# Tuning a minibinder against octanoyltransferase

The starting design is an 81-residue minibinder that pairs its first strand with a strand of its target, an octanoyltransferase. Its second helix and several loops rest on the surface nearby. All structures and binding outcomes here are computed, with none measured in the laboratory.

Target sequence: MPTAWTVDLGSMAYQPAWDLQRRVGQKVLDGEWPDVVLTVEHPPVYTVGRAAHGTLTNLLWDEDHLQAEGIEVFQVDRGGDITYHGPGQLVGYPILNLNRYGRDLHLYLRRLEDALIRALLVFGIEAGRMPPHTGVWVGNEKIAAIGVKASRWVTQHGFALNVDPNLAHFSGIIPCGIQDKGVTSMRRLLDRPVTLAEVRPVVLEKLAEVFSLTLTTKTLSELEMSAAG

Starting binder: MELKEIVKKLLKEVLKDPNAPGRTKKAKDKLKEKFPDSDPYVMIDFNGYYYFRIKYKGEYYEIEYNPYTEDLILSKAPKKQ

In silico complex, binder last:
Amino acid sequence: MPTAWTVDLGSMAYQPAWDLQRRVGQKVLDGEWPDVVLTVEHPPVYTVGRAAHGTLTNLLWDEDHLQAEGIEVFQVDRGGDITYHGPGQLVGYPILNLNRYGRDLHLYLRRLEDALIRALLVFGIEAGRMPPHTGVWVGNEKIAAIGVKASRWVTQHGFALNVDPNLAHFSGIIPCGIQDKGVTSMRRLLDRPVTLAEVRPVVLEKLAEVFSLTLTTKTLSELEMSAAG
Amino acid sequence: MELKEIVKKLLKEVLKDPNAPGRTKKAKDKLKEKFPDSDPYVMIDFNGYYYFRIKYKGEYYEIEYNPYTEDLILSKAPKKQ
């Protein structure tokens, strides 16, 4: 099975993590590195994608409210409209060269969903899909958001799994313009404490299964030393 | 208009069968065949919209297409930043 590197970025601001995705993507594209899966936890942030067409229509809180909650707003090159990242949400950025997996972004997205559904089942949560929407759902509530891009068949962006985020921060937005659907979390469904440290290894194991990968852990420092060569 | 209908007919044909393997590659290839200067990326968003970018008569257009609902949004692409 091909090797992929996994890197736990810990807590990292959105912009540096986004910059890192691009640098990693170039190394993967050039064949210098294997596929890389980044995982990260962001400080509170709303990211606004291309479906907003430059507007903030689905951002409901004003500047004073955003300041009070410590939430930044970023315009990004992702598909879709607005979403939330914050403490307690496990964000994954798999940087895969899809030339090795059949050059099918739809299949790739379905595999991300499958990995998350399998991981949630380990915790006793029966999750599924809700076409035409992407992501992972429990009933009428989204537990993981997924939006993906491939450029020259190297992927960017990825998934955000609600482990134990502040769900009240979703009240500041209409996520992806979907008014009649809610959000949930593993914490809310399990009604017990659950941590990223507990969930991350299970998610990575299921990603490895669905992509037939052998995972090798790297630290951010090790990754940066490899880039210097 | 005419461009929107050309693009919609093409994408509807290629993305019609949810079980067809490689359909995002096929869609991208067909768009590149029809619009040779098109961008090499593809995206899928939270609502199942597929994103492509084409160049037509000197202008860049962003295509957002949902194969489930057959909804198509065609807009002029903003300048890259």
């Amino acid at each position: 099975m091909p090797t992929a590197w996994t890197v736990d970025l810990g807590s990292m601001a959105y912009q540096p993590a986004w910059d890192l995705q691009r640098r990693v993507g170039q190394k993967v594209l050039d064949g210098e590195w294997p596929d890389v899966v980044l995982t990260v936890e962001h400080p509170p942030v709303y990211t606004v994608g291309r479906a907003a067409h430059g507007t903030l229509t689905n951002l409901l809180w004003d500047e004073d409210h955003l300041q009070a909650e410590g939430i930044e707003v970023f315009q990004v090159d992702r598909g879709g409209d607005i979403t939330y990242h914050g403490p307690g949400q496990l964000v994954g950025y798999p940087i895969l060269n899809l030339n090795r997996y059949g050059r099918d972004l739809h299949l790739y997205l379905r595999r991300l969903e499958d990995a998350l559904i399998r991981a949630l089942l380990v915790f006793g949560i029966e999750a599924g899909r809700m076409p035409p929407h992407t992501g992972v759902w429990v009933g009428n509530e989204k537990i993981a958001a997924i939006g993906v891009k491939a450029s020259r068949w190297v992927t960017q962006h990825g998934f955000a799994l609600n482990v134990d985020p502040n769900l009240a921060h979703f009240s500041g937005i209409i996520p992806c313009g979907i008014q009649d659907k809610g959000v949930t979390s593993m914490r809310r469904l399990l009604d017990r404490p659950v941590t990223l440290a507990e969930v991350r290894p299970v998610v990575l194991e299921k990603l490895a299964e669905v992509f037939s990968l052998t995972l090798t852990t790297k630290t951010l420092s090790e990754l940066e030393m490899s880039a210097a060569g | 208009m005419e461009l929107k209908e050309i693009v919609k007919k093409l994408l509807k044909e290629v993305l019609k069968d949810p079980n067809a393997p490689g359909r995002t590659k096929k869609a991208k290839d067909k768009l590149k065949e029809k619009f040779p200067d098109s961008d090499p990326y593809v995206m899928i968003d939270f609502n199942g919209y597929y994103y492509f970018r084409i160049k037509y008569k000197g202008e860049y257009y962003e295509i957002e297409y949902n194969p489930y609902t057959e909804d198509l949004i065609l807009s002029k692409a903003p300048k890259k930043q």

Binder Val42 and Ile44 make the pairing through backbone hydrogen bonds to target Ala150 and Val148. Every mutation below is in the binder, and each variant is built on and compared with the best design so far.

## Trial 1

Binder Arg23, in the second helix, only grazes target Asp104 and His106. In your opinion, does Arg23Pro push affinity up or down?

Result: Neither, the prediction suggests. Proline sits closer against both residues, and backbone hydrogen bonds to target Asp104 are rearranged, apparently without net benefit. The variant is set aside.

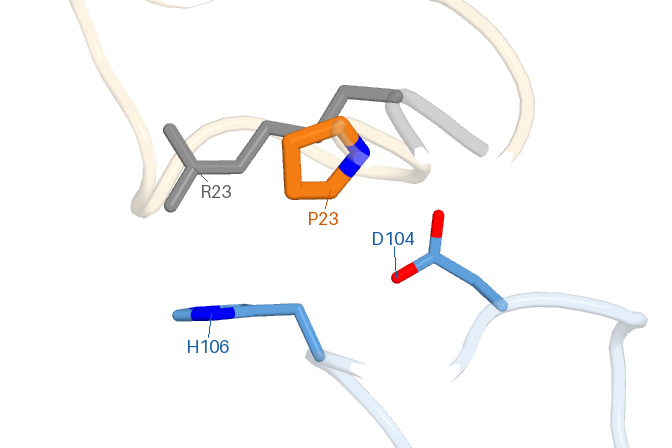
Arg23Pro, with the old side chain in gray, the new one in orange, and target Asp104 and His106 in blue. Each close-up shows one of several predicted models, with close polar atoms joined by dashes; a bond that most other predictions lack is treated as absent in the text.

## Trial 2

Binder Glu64, in the third strand, hydrogen-bonds to target His53. Would you expect Glu64Asp to loosen the binder's hold?

Result: Yes, the predicted hold loosens greatly, so glutamate stays. Aspartate keeps the bond, but contacts with target Arg152 and Trp153 are lost elsewhere. Perhaps the binder must shift for the shorter side chain to reach.

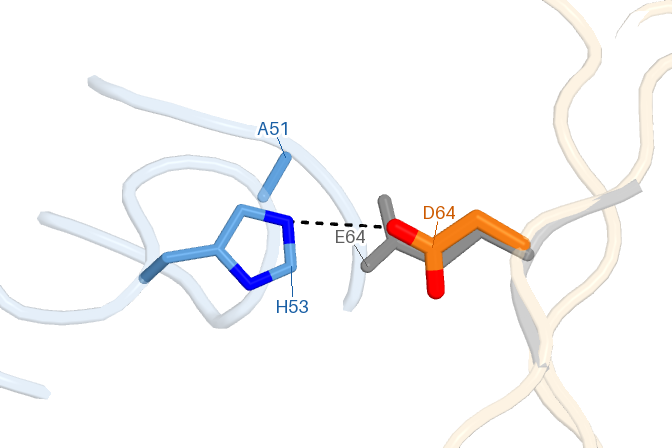
Glu64Asp beside target Ala51 and His53.

## Trial 3

Binder Phe46 nestles among target residues including Ile146 and Cys176, while binder Asn47 bonds to target His133 and Cys176. Binder Asn66 brushes target Pro132, and binder Tyr68 leans on target Pro131 and Pro132. Does binding get worse or better with Phe46Tyr/Asn47Gln/Asn66Arg/Tyr68Met?

Result: Much worse, by prediction, and the set is dropped. The new tyrosine bonds to the backbone of target Asp81 and Ile82 but loses much of the old packing, and glutamine loses asparagine's hydrogen bonds. Either loss could contribute.

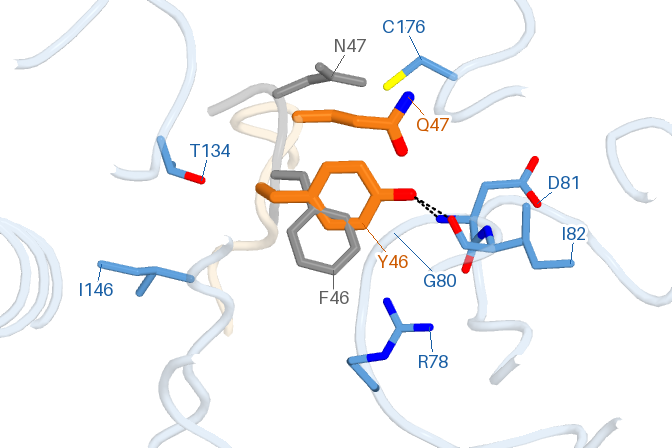
Phe46Tyr/Asn47Gln near target Asp81, Ile82, Thr134 and Cys176.

## Trial 4

Binder Asn66, in the third strand, scarcely reaches target Pro132. Is binding preserved, improved, or reduced following Asn66Gln?

Result: Predicted binding improves, making this the best design so far. Glutamine hydrogen-bonds to the backbone of target Pro132, probably because its extra carbon brings the amide within range.

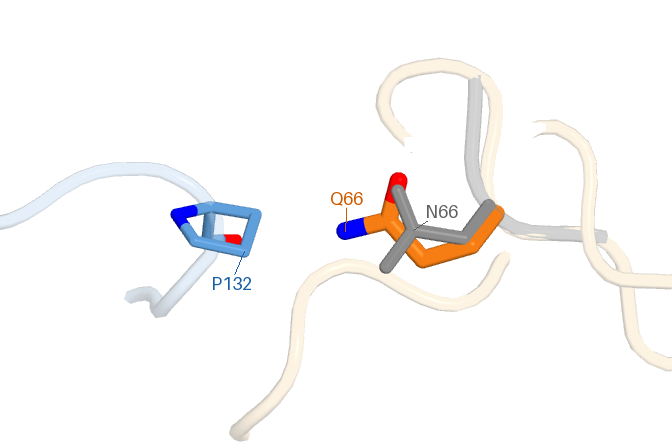
Asn66Gln beside target Pro132.

## Trial 5

The backbone of binder Gly22 bonds to target Asp104, and binder Lys25 lies against target Arg103 and Trp153. Binder Asn47 bonds to target His133 and Cys176, and binder Tyr51 to target Gly80. Do you think Gly22Arg/Lys25Tyr/Asn47Met/Tyr51Asn sends affinity up or down?

Result: Sharply down, in the prediction, so none is kept. The variant cannot be placed reliably on the target. Methionine cannot reproduce asparagine's hydrogen bonds, which is one possible cause among several.

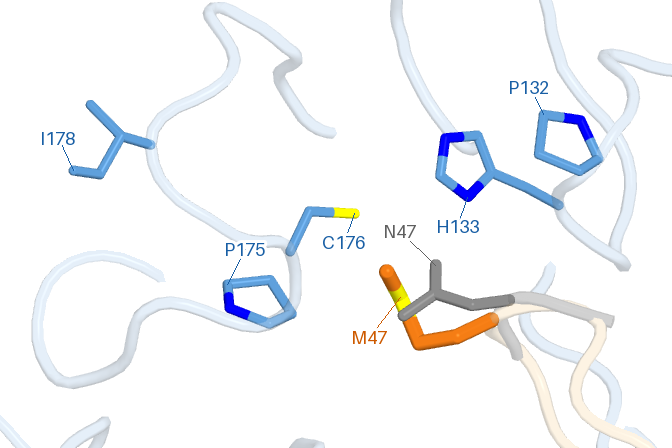
Asn47Met near target His133, Cys176 and Ile178.

## Trial 6

Binder Pro21 skims target Asp104, and binder Met43 rests on target Arg78 and Lys149. Binder Glu64 bonds to target His53, while binder Tyr68 touches target Pro132. Would Pro21Tyr/Met43Trp/Glu64Tyr/Tyr68Phe loosen the hold?

Result: Yes, the modelled hold is far weaker, and the set is discarded. No dependable bound arrangement emerges. The added rings may crowd the interface.

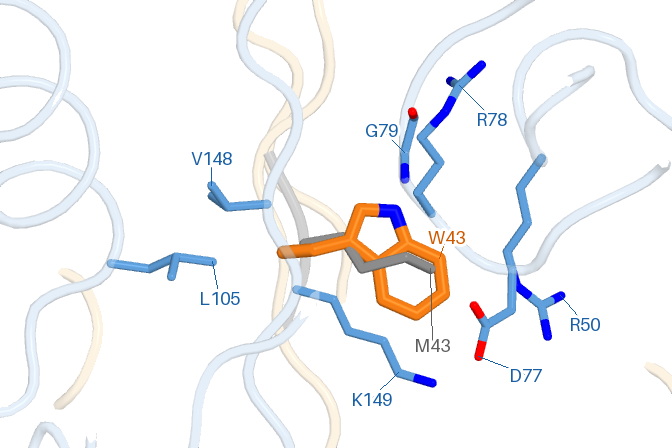
Met43Trp near target Arg50, Arg78 and Lys149.

## Trial 7

Binder Ile6, in the first helix, has no lasting target contact. Binder Thr24 bonds to target Leu105, binder Met43 meets target Arg78 and Lys149, and binder Phe46 occupies the pocket by target Ile146. Can you tell whether Ile6Glu/Thr24Asn/Met43Asp/Phe46Asp binds worse or better?

Result: Far worse, according to the computation, and it is not retained. Its position on the target is uncertain. Putting charges in place of hydrophobic side chains could harm both fold and interface.

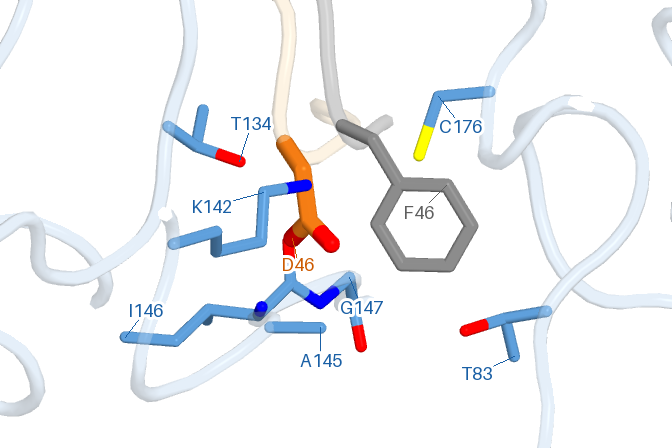
Phe46Asp laid onto the earlier design's pose, near target Thr134, Lys142, Ile146 and Cys176.

## Trial 8

Binder Gly22, Arg23 and Lys28 contact target Asp104, His106 and Trp153, respectively. Binder Phe46 sits in its pocket, with its backbone bonded to target Thr134. Is binding preserved, improved, or reduced following Gly22Ala/Arg23Pro/Lys28Glu/Phe46Gly?

Result: Improved, as modelled, and all four carry forward. Glycine gives up the ring's packing but keeps a backbone bond to target Thr134, and the other three keep their partners. The backbones of binder Thr24 and Lys25 now bond to target Asp104, and that lysine's charge no longer crowds target Arg103. A better-seated helix may explain the gain, though no single mutation can claim it.

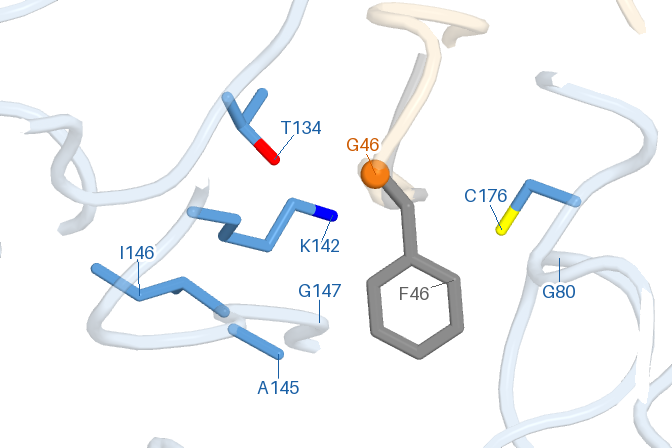
Phe46Gly near target Thr134, Ile146 and Cys176.

## Trial 9

Binder Asn19, in a loop, hydrogen-bonds to target His106. Which way would you say Asn19Glu moves affinity?

Result: In neither direction, it seems from the prediction, so the best design so far stands. Glutamate keeps the bond and adds a salt bridge to target Arg110. Lost contacts with target Arg152 may offset this.

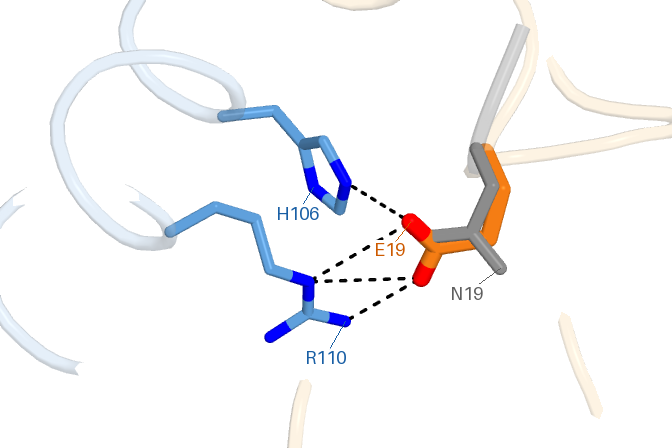
Asn19Glu beside target His106 and Arg110.

## Trial 10

Binder Ala22 and Pro78 touch target Asp104 and Arg50, respectively. Binder Asp45 fits against target Gly79 and Gly80, and binder Asn47 bonds to target His133 and Cys176. Would you expect Ala22Lys/Asp45Phe/Asn47Asp/Pro78Lys to weaken the grip?

Result: Yes, the computed grip weakens greatly, and the set is rejected. There is no trustworthy placement to inspect. Phenylalanine may be too bulky beside the glycines, or the new lysine at position 78 may repel target Arg50.

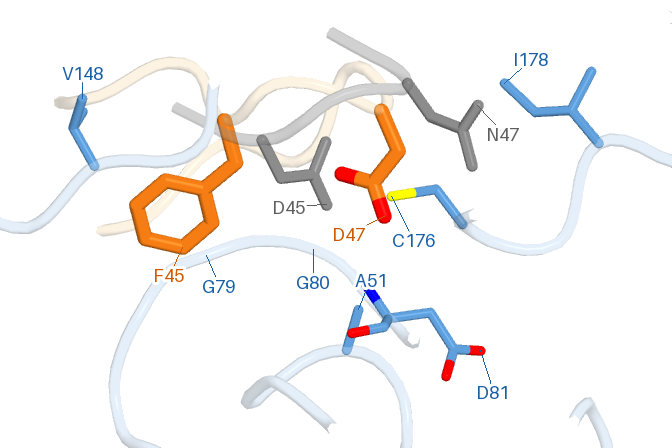
Asp45Phe/Asn47Asp near target Gly79, Gly80, Cys176 and Ile178.

## Trial 11

Binder Pro23 rests on target His106 at the start of the second helix. Does binding get worse or better with Pro23Val?

Result: Worse, the prediction says, so proline stays. Valine touches the same histidine, but binder Thr24 and Lys25 lose their backbone bonds to target Asp104. Its branched side chain may suit this helix start less well than proline or the original arginine.

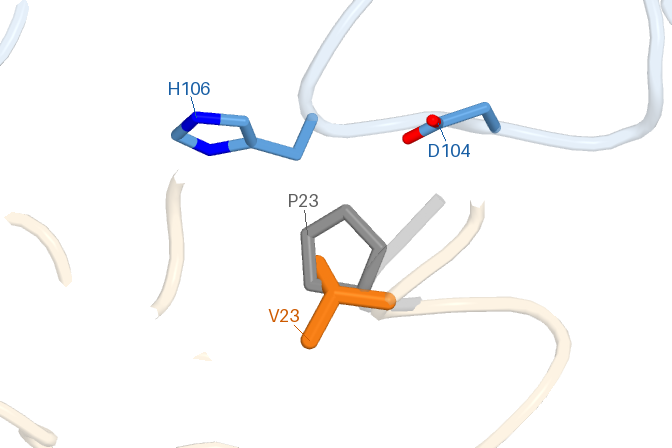
Pro23Val beside target Asp104 and His106.

## Trial 12

In the best design so far, binder Gln66 makes only glancing contact with target Pro132. Does Gln66Asn preserve, improve, or reduce binding?

Result: Predicted binding is greatly reduced, and glutamine remains. Asparagine has no stable target contact, and contacts with target Arg152 disappear elsewhere. Reach may matter, as in Trial 4, but the local contacts hardly explain so large a drop.

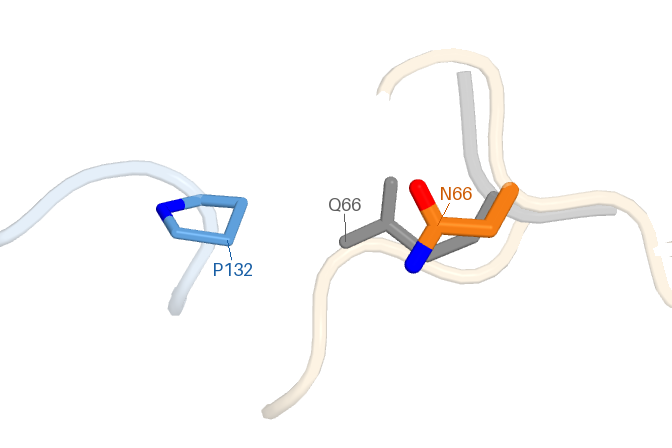
Gln66Asn beside target Pro132.

## Trial 13

Binder Glu62, in the third strand, forms a salt bridge with target Arg50. In your view, does Glu62Pro raise or lower affinity?

Result: It lowers computed affinity steeply and is not adopted. Proline hardly reaches the arginine. Besides removing the salt bridge, it probably distorts the strand.

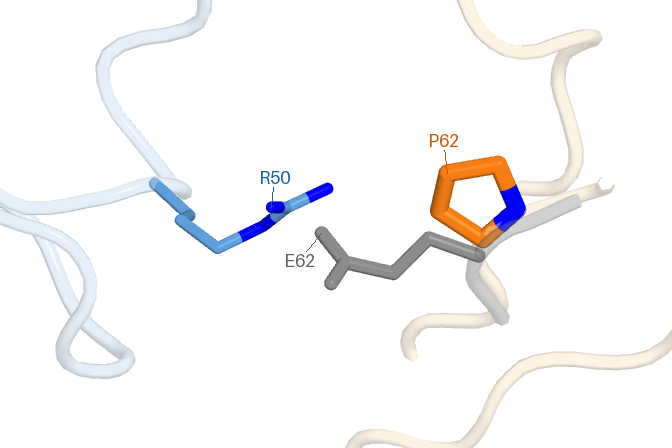
Glu62Pro beside target Arg50.

## Trial 14

Binder Pro23 and Lys25 lie against target His106 and Arg103, respectively. Binder Val42 presses on target Leu105 and Trp153, and binder Tyr68 on target Pro131 and Pro132. Would Pro23Lys/Lys25Gln/Val42Ser/Tyr68Thr loosen the hold?

Result: Yes, the modelled hold loosens, and the set is left behind. Serine keeps the strand pairing but loses valine's packing, and threonine misses target Pro131. These losses may outweigh a new salt bridge from binder Asp39 to target Arg152, although the mutations' effects cannot be separated.

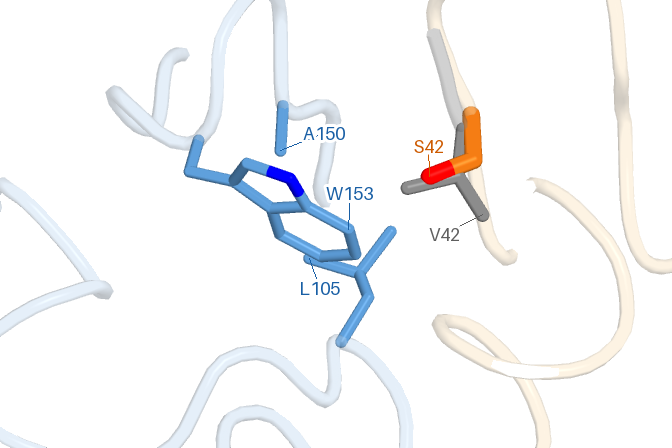
Val42Ser near target Leu105, Ala150 and Trp153.

## Trial 15

Binder Asn19 bonds to target His106, whereas binder Ala20 and Lys79, in loops, and Asp71, in the fourth strand, have no consistent target partners. Is binding worse or better with Asn19Glu/Ala20Ser/Asp71Glu/Lys79Glu?

Result: Better, by prediction, and all four are kept. Binder Glu19 again bridges to target Arg110, and binder Glu28 gains a hydrogen bond to target Trp153. The other three new residues still lack steady contacts. Since Asn19Glu alone made little difference, they presumably help indirectly, in a way the contacts leave unexplained.

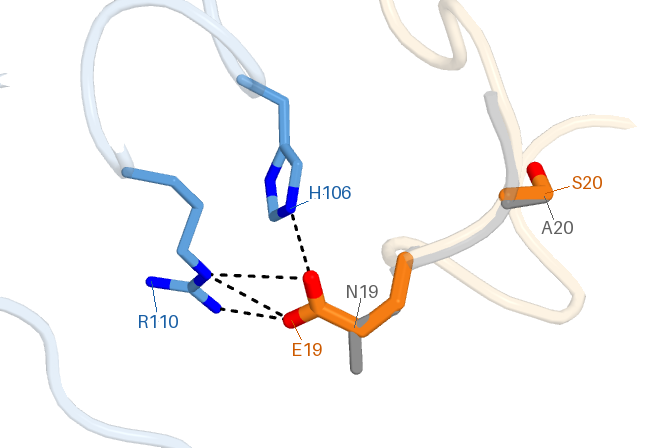
Asn19Glu/Ala20Ser near target His106 and Arg110.

## Trial 16

The backbone of binder Pro18 bonds to target His106, and binder Ile44 tucks against target Leu105, His106 and Leu109. Binder Glu62 pairs with target Arg50, while the binder's terminal Gln81 grazes target Asp77, Lys149 and Ser151. Is binding preserved, improved, or reduced following Pro18Lys/Ile44Met/Glu62Arg/Gln81Arg?

Result: Heavily reduced, as computed, so the set is not kept. No reliable complex emerges. Arginine at position 62 would likely repel target Arg50, and methionine may fit less snugly than isoleucine.

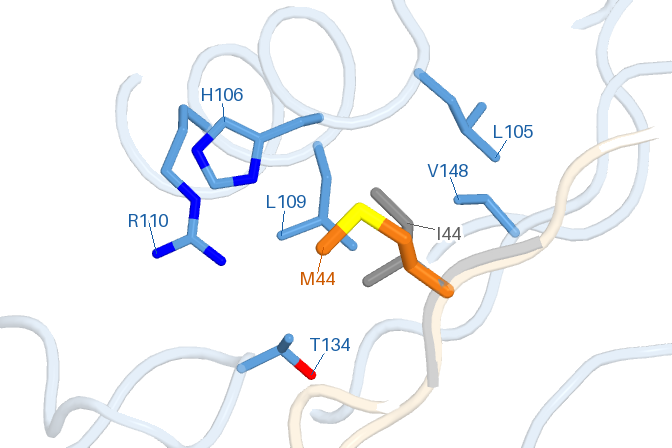
Ile44Met near target Leu105, His106, Leu109 and Val148.

## What this target wants from a binder

The overall best design comes from Trial 15 and is predicted to bind far better than the start, with a confidently modelled interface. It carries Asn19Glu/Ala20Ser/Gly22Ala/Arg23Pro/Lys28Glu/Phe46Gly/Asn66Gln/Asp71Glu/Lys79Glu.

Final binder: MELKEIVKKLLKEVLKDPESPAPTKKAEDKLKEKFPDSDPYVMIDGNGYYYFRIKYKGEYYEIEYQPYTEELILSKAPEKQ

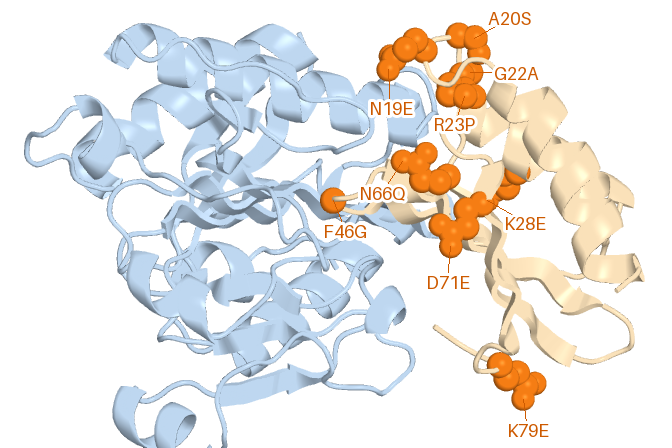
The final complex, with the target in pale blue, the binder in pale orange, and side chains that differ from the start as orange spheres.

The predictions favor a paired strand with hydrophobic binder Val42 and Ile44 against target Leu105, and a helix whose opening backbone bonds to target Asp104. Polar binder Asp45 and Asn47 bond to nearby target loops, although these positions, like 42 and 44, were changed only in groups. Binder position 46 can do without a ring, at least alongside the accompanying helix-region mutations.

Single mutations give the clearest predicted preferences: glutamate at binder position 62 for target Arg50, glutamate over aspartate at 64 for target His53, and glutamine over asparagine at 66 near target Pro132. The predictions argue against shortening those last two side chains, proline at 62 and valine at 23. More tentatively, they disfavor adding bulk or charge along the paired strand.